Substitutions in a minibinder against a DUF2808 domain-containing protein

A surface that mixes aromatic rings with charged groups asks a binder to shield the rings from water without stranding the charges. Such a site is formed by strands and loops of the target here, a DUF2808 domain-containing protein from Cyanobacteriota. All structures and effects of sequence changes are inferred from computational predictions, not measured.

Target sequence: MKKFLLNGLAALAMTSTLAVAAVPAAQATFTAATVSEAGILRGGQDHYFEVSVEGDSLQRVRVQCITFHELDGLEIFVGDKAVEPSVNYGFEEFTLTFAEPVPTDETIRIVMKNSRVRGTINAGIDVPYRVYGTYPNLGAEVPLGTAVIRTPGGGSR

Starting binder, 83 residues: QNLPGYDIEEILRRQRPLKSEFERRMAEFSTKSAKLSAKVELVERDGFLYFFVQLLKNGKAVKVFNSYADEDVDVDEVLAEVN

Predicted starting complex, target first:
Amino acid sequence: MKKFLLNGLAALAMTSTLAVAAVPAAQATFTAATVSEAGILRGGQDHYFEVSVEGDSLQRVRVQCITFHELDGLEIFVGDKAVEPSVNYGFEEFTLTFAEPVPTDETIRIVMKNSRVRGTINAGIDVPYRVYGTYPNLGAEVPLGTAVIRTPGGGSR
Amino acid sequence: QNLPGYDIEEILRRQRPLKSEFERRMAEFSTKSAKLSAKVELVERDGFLYFFVQLLKNGKAVKVFNSYADEDVDVDEVLAEVN
């Protein structure tokens, strides 16, 4: 019930807030794109996560690993289609810039090839990826969430 | 606590030769291969120095990693993984 109202479904808002029937939409006006799925591929050698694009089209995605990091490149998809955004690698992060802003209702899939943390085989650890987005008309980054990937082979806790 | 406020110039002075040697070894490999090159930066974060390394093949990054600047990096092993 509460999540239903937080997502701005008008029917319930209209019964509760007759004077402001548009309030549900206002409550959701800043629903940014969000991290929606995260996981592993190739037995844990590759890490991936997805961004569900909401609110407005998404121009840039910055991904930060807050621990020492190593990777052998990226595969990027919008929906089912592989795309080749511009990539700028930085210290413990990378930034994707799409030639065309990714439309709302699309899903961006980011595959990090051979993603590893500081001289470990990444067995049984949580690897957090902080994700930030830039919309064409905003001057500041918007946090999109954190993808946390549990690597296989360790004690699960 | 002791970071920041470290004598960064002293730390950088001690680490600069290591960065230069790593860059020289990568350039030497690139000359032999003609297909590989490297971008190396010295990065300070939380009072530690890192080499930030991008290995490029035909202008495209094929491996990106960070290494403590005071650690021995097996350059030959890293390059073998790219080939």
């Amino acid at each position: 019930m509460k999540k239903f109202l937080l997502n701005g479904l008008a029917a319930l808002a209209m019964t509760s807030t007759l004077a402001v029937a548009a309030v549900p939409a206002a409550q959701a006006t800043f629903t940014a794109a969000t991290v929606s799925e995260a996981g592993i591929l190739r037995g844990g050698q590759d890490h991936y996560f997805e961004v569900s694009v909401e609110g407005d089209s998404l121009q840039r995605v910055r991904v930060q690993c807050i621990t020492f990091h190593e990777l052998d490149g990226l595969e990027i998809f919008v929906g089912d289609k592989a795309v080749e955004p511009s990539v700028n690698y930085g210290f413990e992060e990378f930034t994707l810039t799409f030639a065309e802003p990714v439309p709302t209702d699309e899903t961006i899939r980011i595959v990090m090839k051979n993603s590893r943390v500081r001289g470990t085989i990444n067995a049984g650890i949580d690897v957090p990826y902080r994700v930030y987005g830039t919309y064409p008309n905003l001057g500041a980054e918007v946090p999109l969430g954190t993808a946390v990937i549990r690597t296989p082979g360790g004690g699960s806790r | 606590q002791n970071l920041p406020g470290y004598d960064i110039e002293e730390i950088l002075r001690r680490q600069r030769p290591l960065k230069s040697e790593f860059e020289r070894r990568m350039a030497e490999f690139s000359t032999k291969s003609a297909k590989l090159s490297a971008k190396v930066e010295l990065v300070e974060r939380d009072g530690f120095l890192y080499f930030f390394v991008q290995l490029l093949k035909n202008g495209k990054a094929v491996k990106v990693f960070n290494s403590y600047a005071d650690e021995d990096v097996d350059v030959d092993e890293v390059l073998a993984e790219v080939n």

Each variant is made from, and compared with, the template, meaning the best design so far. Target residues are identified as such; all others belong to the binder.

In V43F/F65K/Y68E, the substitutions replace a valine resting on target F91, a phenylalanine against target E70 and a tyrosine hydrogen-bonded to target R118. The predicted effect on binding, judged against the starting template, is a reduction. The variant has no reliable modelled placement, so its contacts cannot explain the loss.

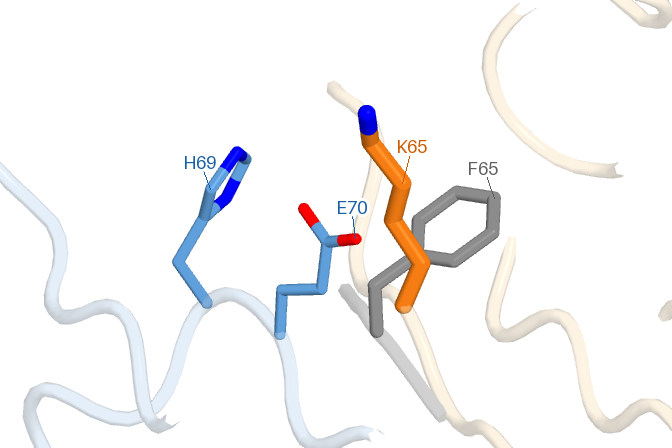
F65K beside target H69 and E70, with the old side chain gray, the new one orange and target residues blue. Each close-up shows one of several predicted models, with close polar atoms joined by dashes; the text counts only contacts that most of the models share.

Q54S shortens a glutamine in the second strand that lies against target Y89. With this substitution, the binder is expected to hold the target more loosely. The bound arrangement is uncertain, but serine may be too short to cover the ring.

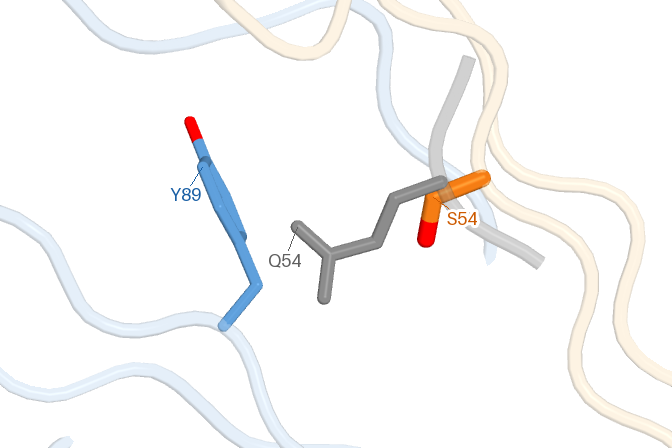
Q54S near target Y89, overlaid on the template's pose.

Q54K/V62H/F65S changes that glutamine, a valine grazing target D72 and the phenylalanine against target E70. If these substitutions are introduced, binding is predicted to weaken greatly. No dependable complex emerges, and the individual contributions cannot be separated.

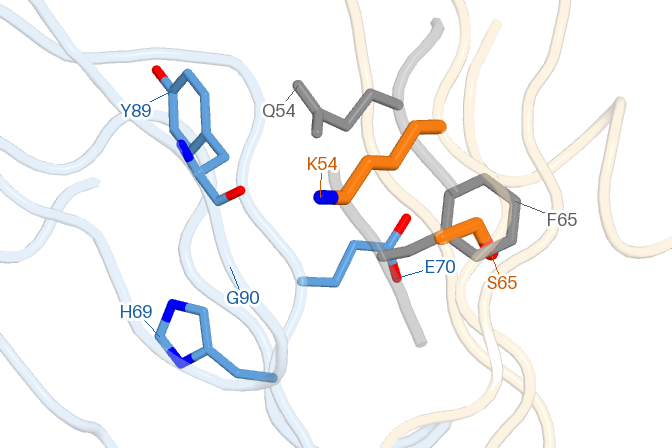
F65S and Q54K with target H69, E70, Y89 and G90, overlaid on the template's pose.

V43W/R45Y/Y50F alters three residues that meet target F91, of which R45 also forms a salt bridge with target E92. The modelled interaction is severely undermined. The binder's position is unresolved, although crowding by larger rings and loss of the charge pair are plausible causes.

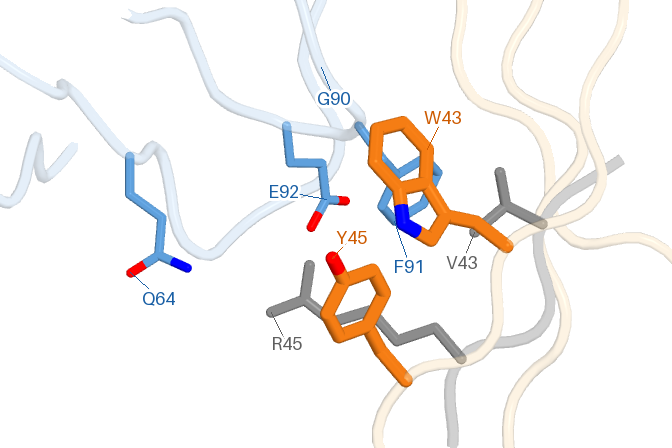
R45Y and V43W near target F91 and E92, overlaid on the template's pose.

F29K/R45K/V78K places lysine at the arginine that contacts target F91 and E92, and at two helical positions with no persistent target contact. The predicted interface is far more stable, and this variant becomes the template. The binder shifts: K45 keeps both of the arginine's partners, K78 gains a salt bridge with target E70, and E81 comes near the like-charged target D72. The added bridge may contribute, but no substitution is tested alone.

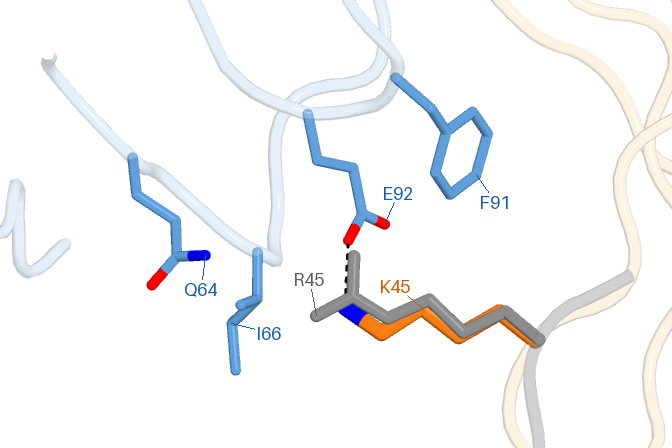
R45K with target Q64, I66, F91 and E92.

K45T replaces the first-strand lysine that lies on target F91 and pairs with target E92. Relative to the new template, the computed effect is a reduction in binding. Threonine still touches the ring but cannot form the salt bridge, suggesting that the positive charge matters.

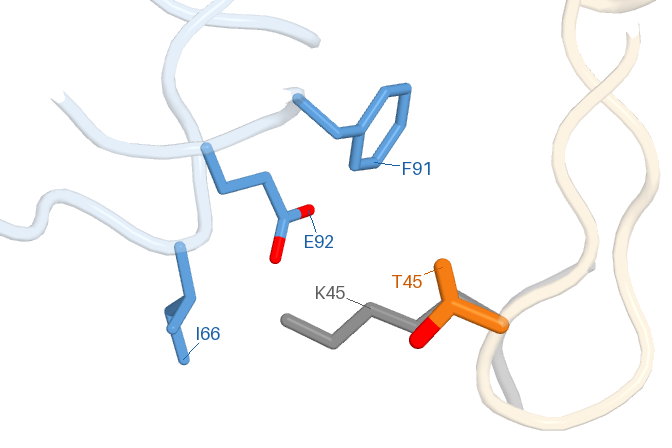
K45T with target I66, F91 and E92.

Y50F/F52L/E81R changes a tyrosine against target F91 and R118, a phenylalanine spanning target Y89, G90 and F91, and the loop glutamate near target D72. The resulting binder is predicted to bind more loosely. R81 pairs with target D72 but approaches the positive target R116, and Q54 settles against target Y89. Meanwhile F50 retains only target F91, L52 retains only target G90, and K45 loses its salt bridge. These losses around the aromatic patch probably outweigh the gains.

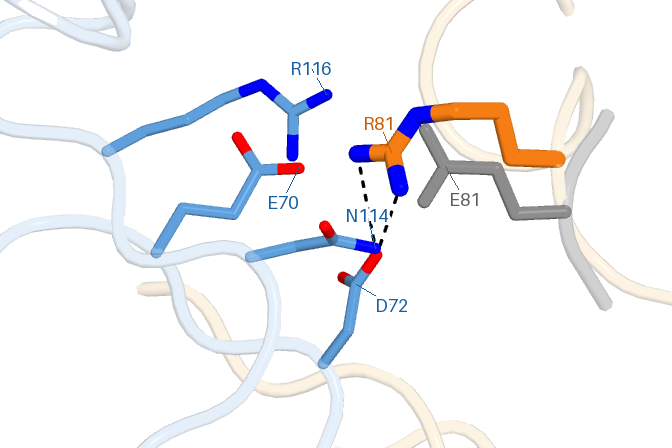
E81R with target E70, D72, N114 and R116.

K45Y puts an aromatic ring in place of the lysine contacting target F91 and E92. If it is introduced, binding is expected to weaken sharply. Tyrosine keeps the ring contact without the salt bridge, and N66 loses hydrogen bonds to target H69 and R118. Its bulk may disturb the neighboring fit, which could explain why it fares worse than threonine.

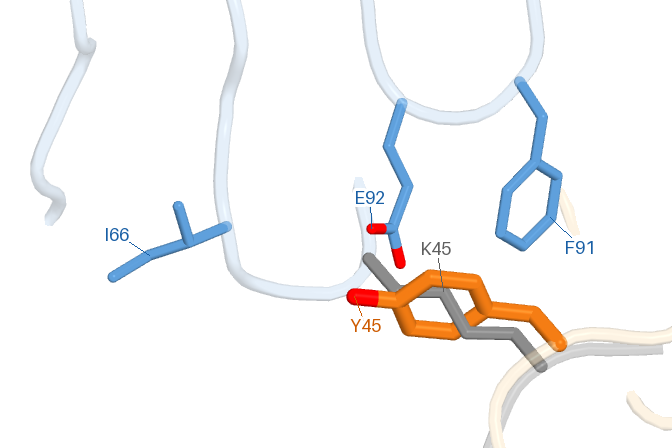
K45Y with target I66, F91 and E92.

F52L/V64M/K78D replaces the phenylalanine spanning target Y89 to F91, a valine that touches target Y89 and pairs its backbone with target L71, and the lysine bridging to target E70. The predicted interaction is heavily undermined. There is no trustworthy bound model, but aspartate would be expected to repel the glutamate that lysine attracts, and leucine offers less surface than phenylalanine.

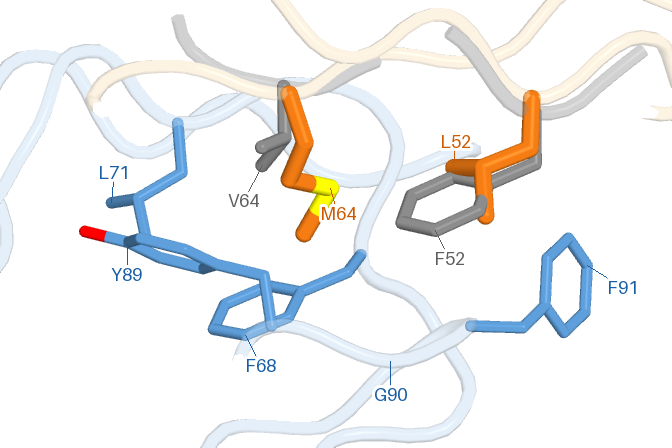
V64M and F52L near target L71, Y89 and F91, overlaid on the template's pose.

F52W/F65I/K78E enlarges the ring over target Y89 to F91 and changes two residues that contact target E70. The interface is computed to be far less stable, with no well-defined binding geometry. Charge reversal at position 78 is again a candidate cause, though both variants carrying it also alter F52.

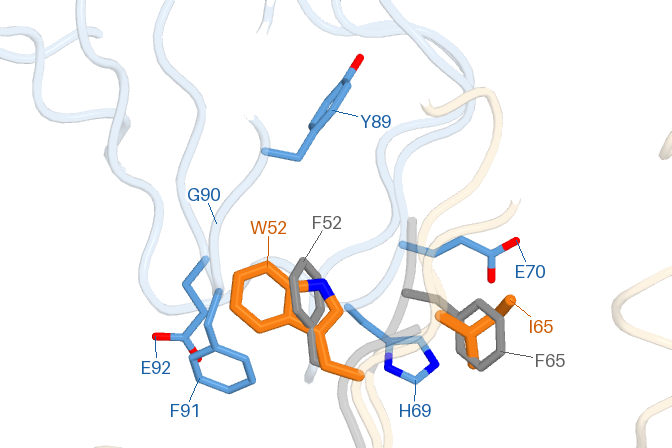
F52W and F65I near target E70, Y89 and F91, overlaid on the template's pose.

E21I/S33K/E81S changes a helix residue and a loop residue that lack lasting target contacts, along with the glutamate near target D72. The predicted effect on binding is an improvement, and the variant becomes the template. S81 hydrogen-bonds to target D72, while I21 and K33 still make no regular contact. Exchanging repulsion for a hydrogen bond is a likely reason, although the other substitutions may contribute.

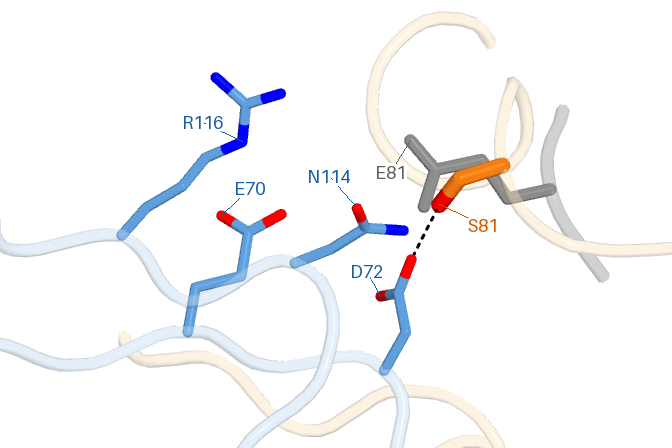
E81S with target E70, D72, N114 and R116.

N66L replaces a third-strand asparagine lying against target F91 with a nonpolar residue of similar size. The binder is then predicted to bind much more loosely. L66 keeps that contact and forms a backbone hydrogen bond with target H69, while K63 gains packing against target E70. These contacts do not explain the decline; the polar amide may suit the nearby target backbone better.

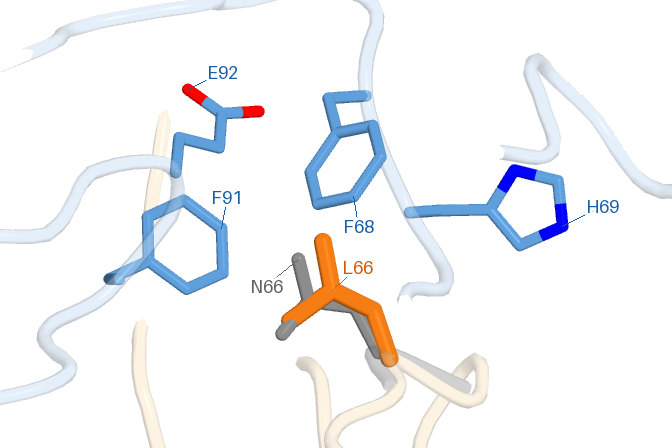
N66L with target F68, H69, F91 and E92.

K45R/F52H/E71L alters the lysine at target F91 and E92, the phenylalanine across target Y89 to F91, and a loop glutamate with no consistent partner. With these substitutions, modelled binding weakens greatly. R45 preserves the salt bridge and L71 remains unengaged, but H52 no longer reaches target Y89. The smaller, more polar ring may be responsible, echoing the contact lost with leucine, though its effect is not isolated.

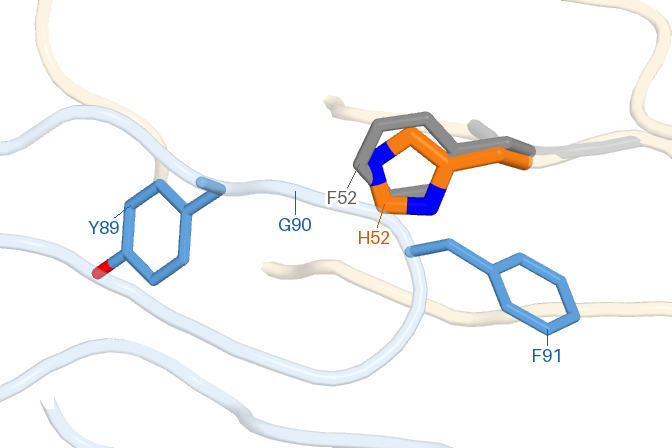
F52H with target Y89, G90 and F91, the template overlaid on the variant's pose.

V62Y/K63Y/V64M changes a stretch of the third strand. V62 skims target L71 to G73, K63 forms salt bridges with target E70 and D72, and V64 meets target L71 and Y89. The computed interaction is strongly undermined. Y62 adds a backbone hydrogen bond with target G73, Y63 hydrogen-bonds to target E70, both Y63 and M64 pack more broadly, and N66 bonds to the backbone of target F91. However, the salt bridges at position 63 disappear, as does the bond from S81 to target D72. Extra contact apparently cannot replace charge complementarity here.

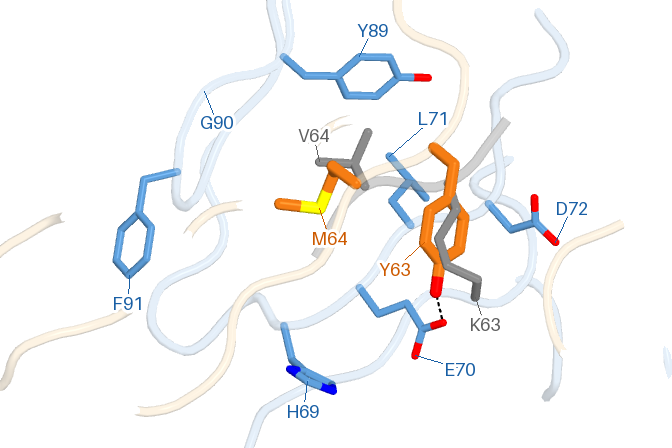
V64M and K63Y near target E70, L71, D72 and Y89.

K45Y/Q54L/N66V replaces the lysine at target F91 and E92, a glutamine now only brushing target Y89, and the asparagine on target F91. The predicted interface is much less stable. No reliable contacts can be assigned, but the result agrees with the single substitutions at positions 45 and 66.

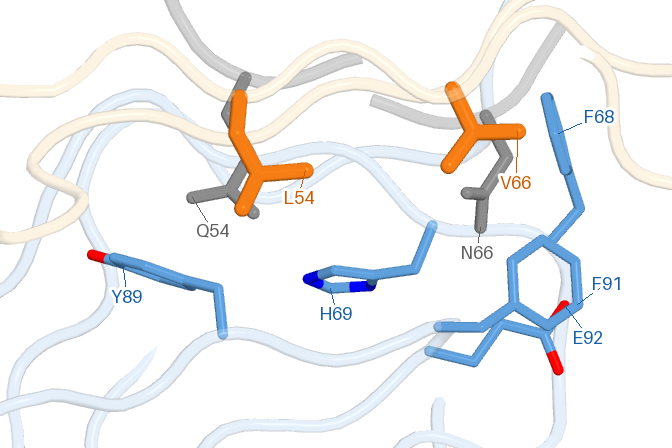
N66V and Q54L near target F68, Y89 and F91.

P17S replaces a first-helix proline that has no sustained contact with the target. The predicted effect on binding is an improvement, and the substitution is kept. S17 likewise has no steady partner, yet Y50 gains contact with target T67, V64 nestles against target L71, and N66 hydrogen-bonds to the backbone of target T67. The effect is presumably indirect, perhaps because removing proline relaxes the helix and adjusts how the sheet sits.

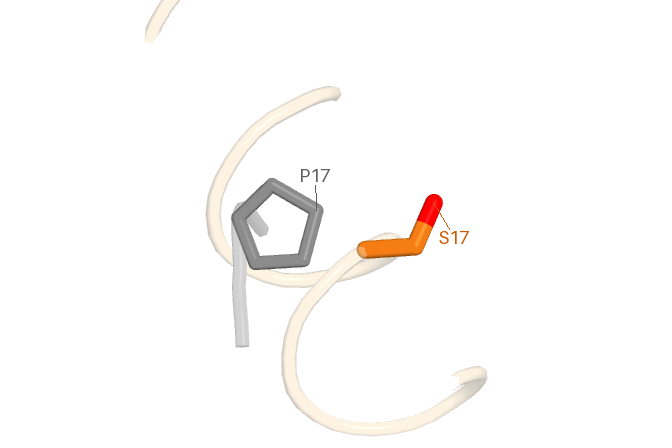
P17S, with no target residue close enough to be drawn.

The best design overall carries P17S/E21I/F29K/S33K/R45K/V78K/E81S. It is predicted to bind far better than the start, and its interface is modelled with confidence.

Final sequence: QNLPGYDIEEILRRQRSLKSIFERRMAEKSTKKAKLSAKVELVEKDGFLYFFVQLLKNGKAVKVFNSYADEDVDVDEKLASVN

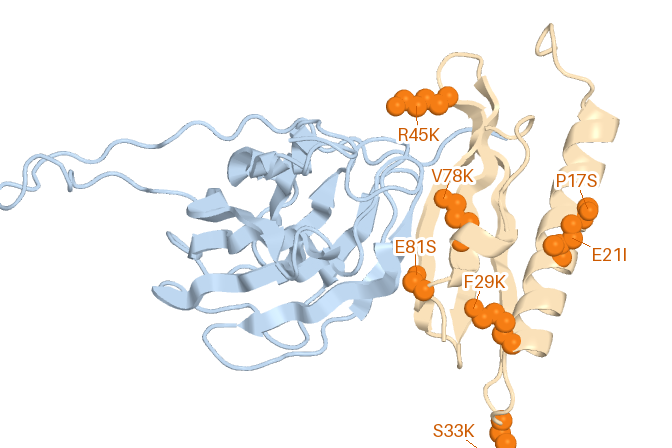
The final complex, with the target pale blue, the binder pale orange and side chains that differ from the start as orange spheres.

The predictions favor a binder whose sheet covers target Y89 and F91 and whose backbone pairs with target L71 through V64. V43, Y50 and F52 supply much of the nonpolar cover, and every variant replacing F52 fares worse, though always alongside other substitutions. Single substitutions support a long, positive side chain at position 45, reaching across target F91 to E92, and asparagine over leucine at position 66. They also favor glutamine over serine at position 54 in the starting design and, away from the interface, serine over proline at position 17.

At the acidic target residues E70 and D72, combined substitutions point to lysines at positions 63 and 78 and a small, neutral hydrogen-bond donor at position 81. The changes to avoid, on these predictions, are removing the positive charge at position 45 or 63, placing an acid at position 78, and trading polar interface residues for hydrophobic or aromatic bulk, even where that adds contacts.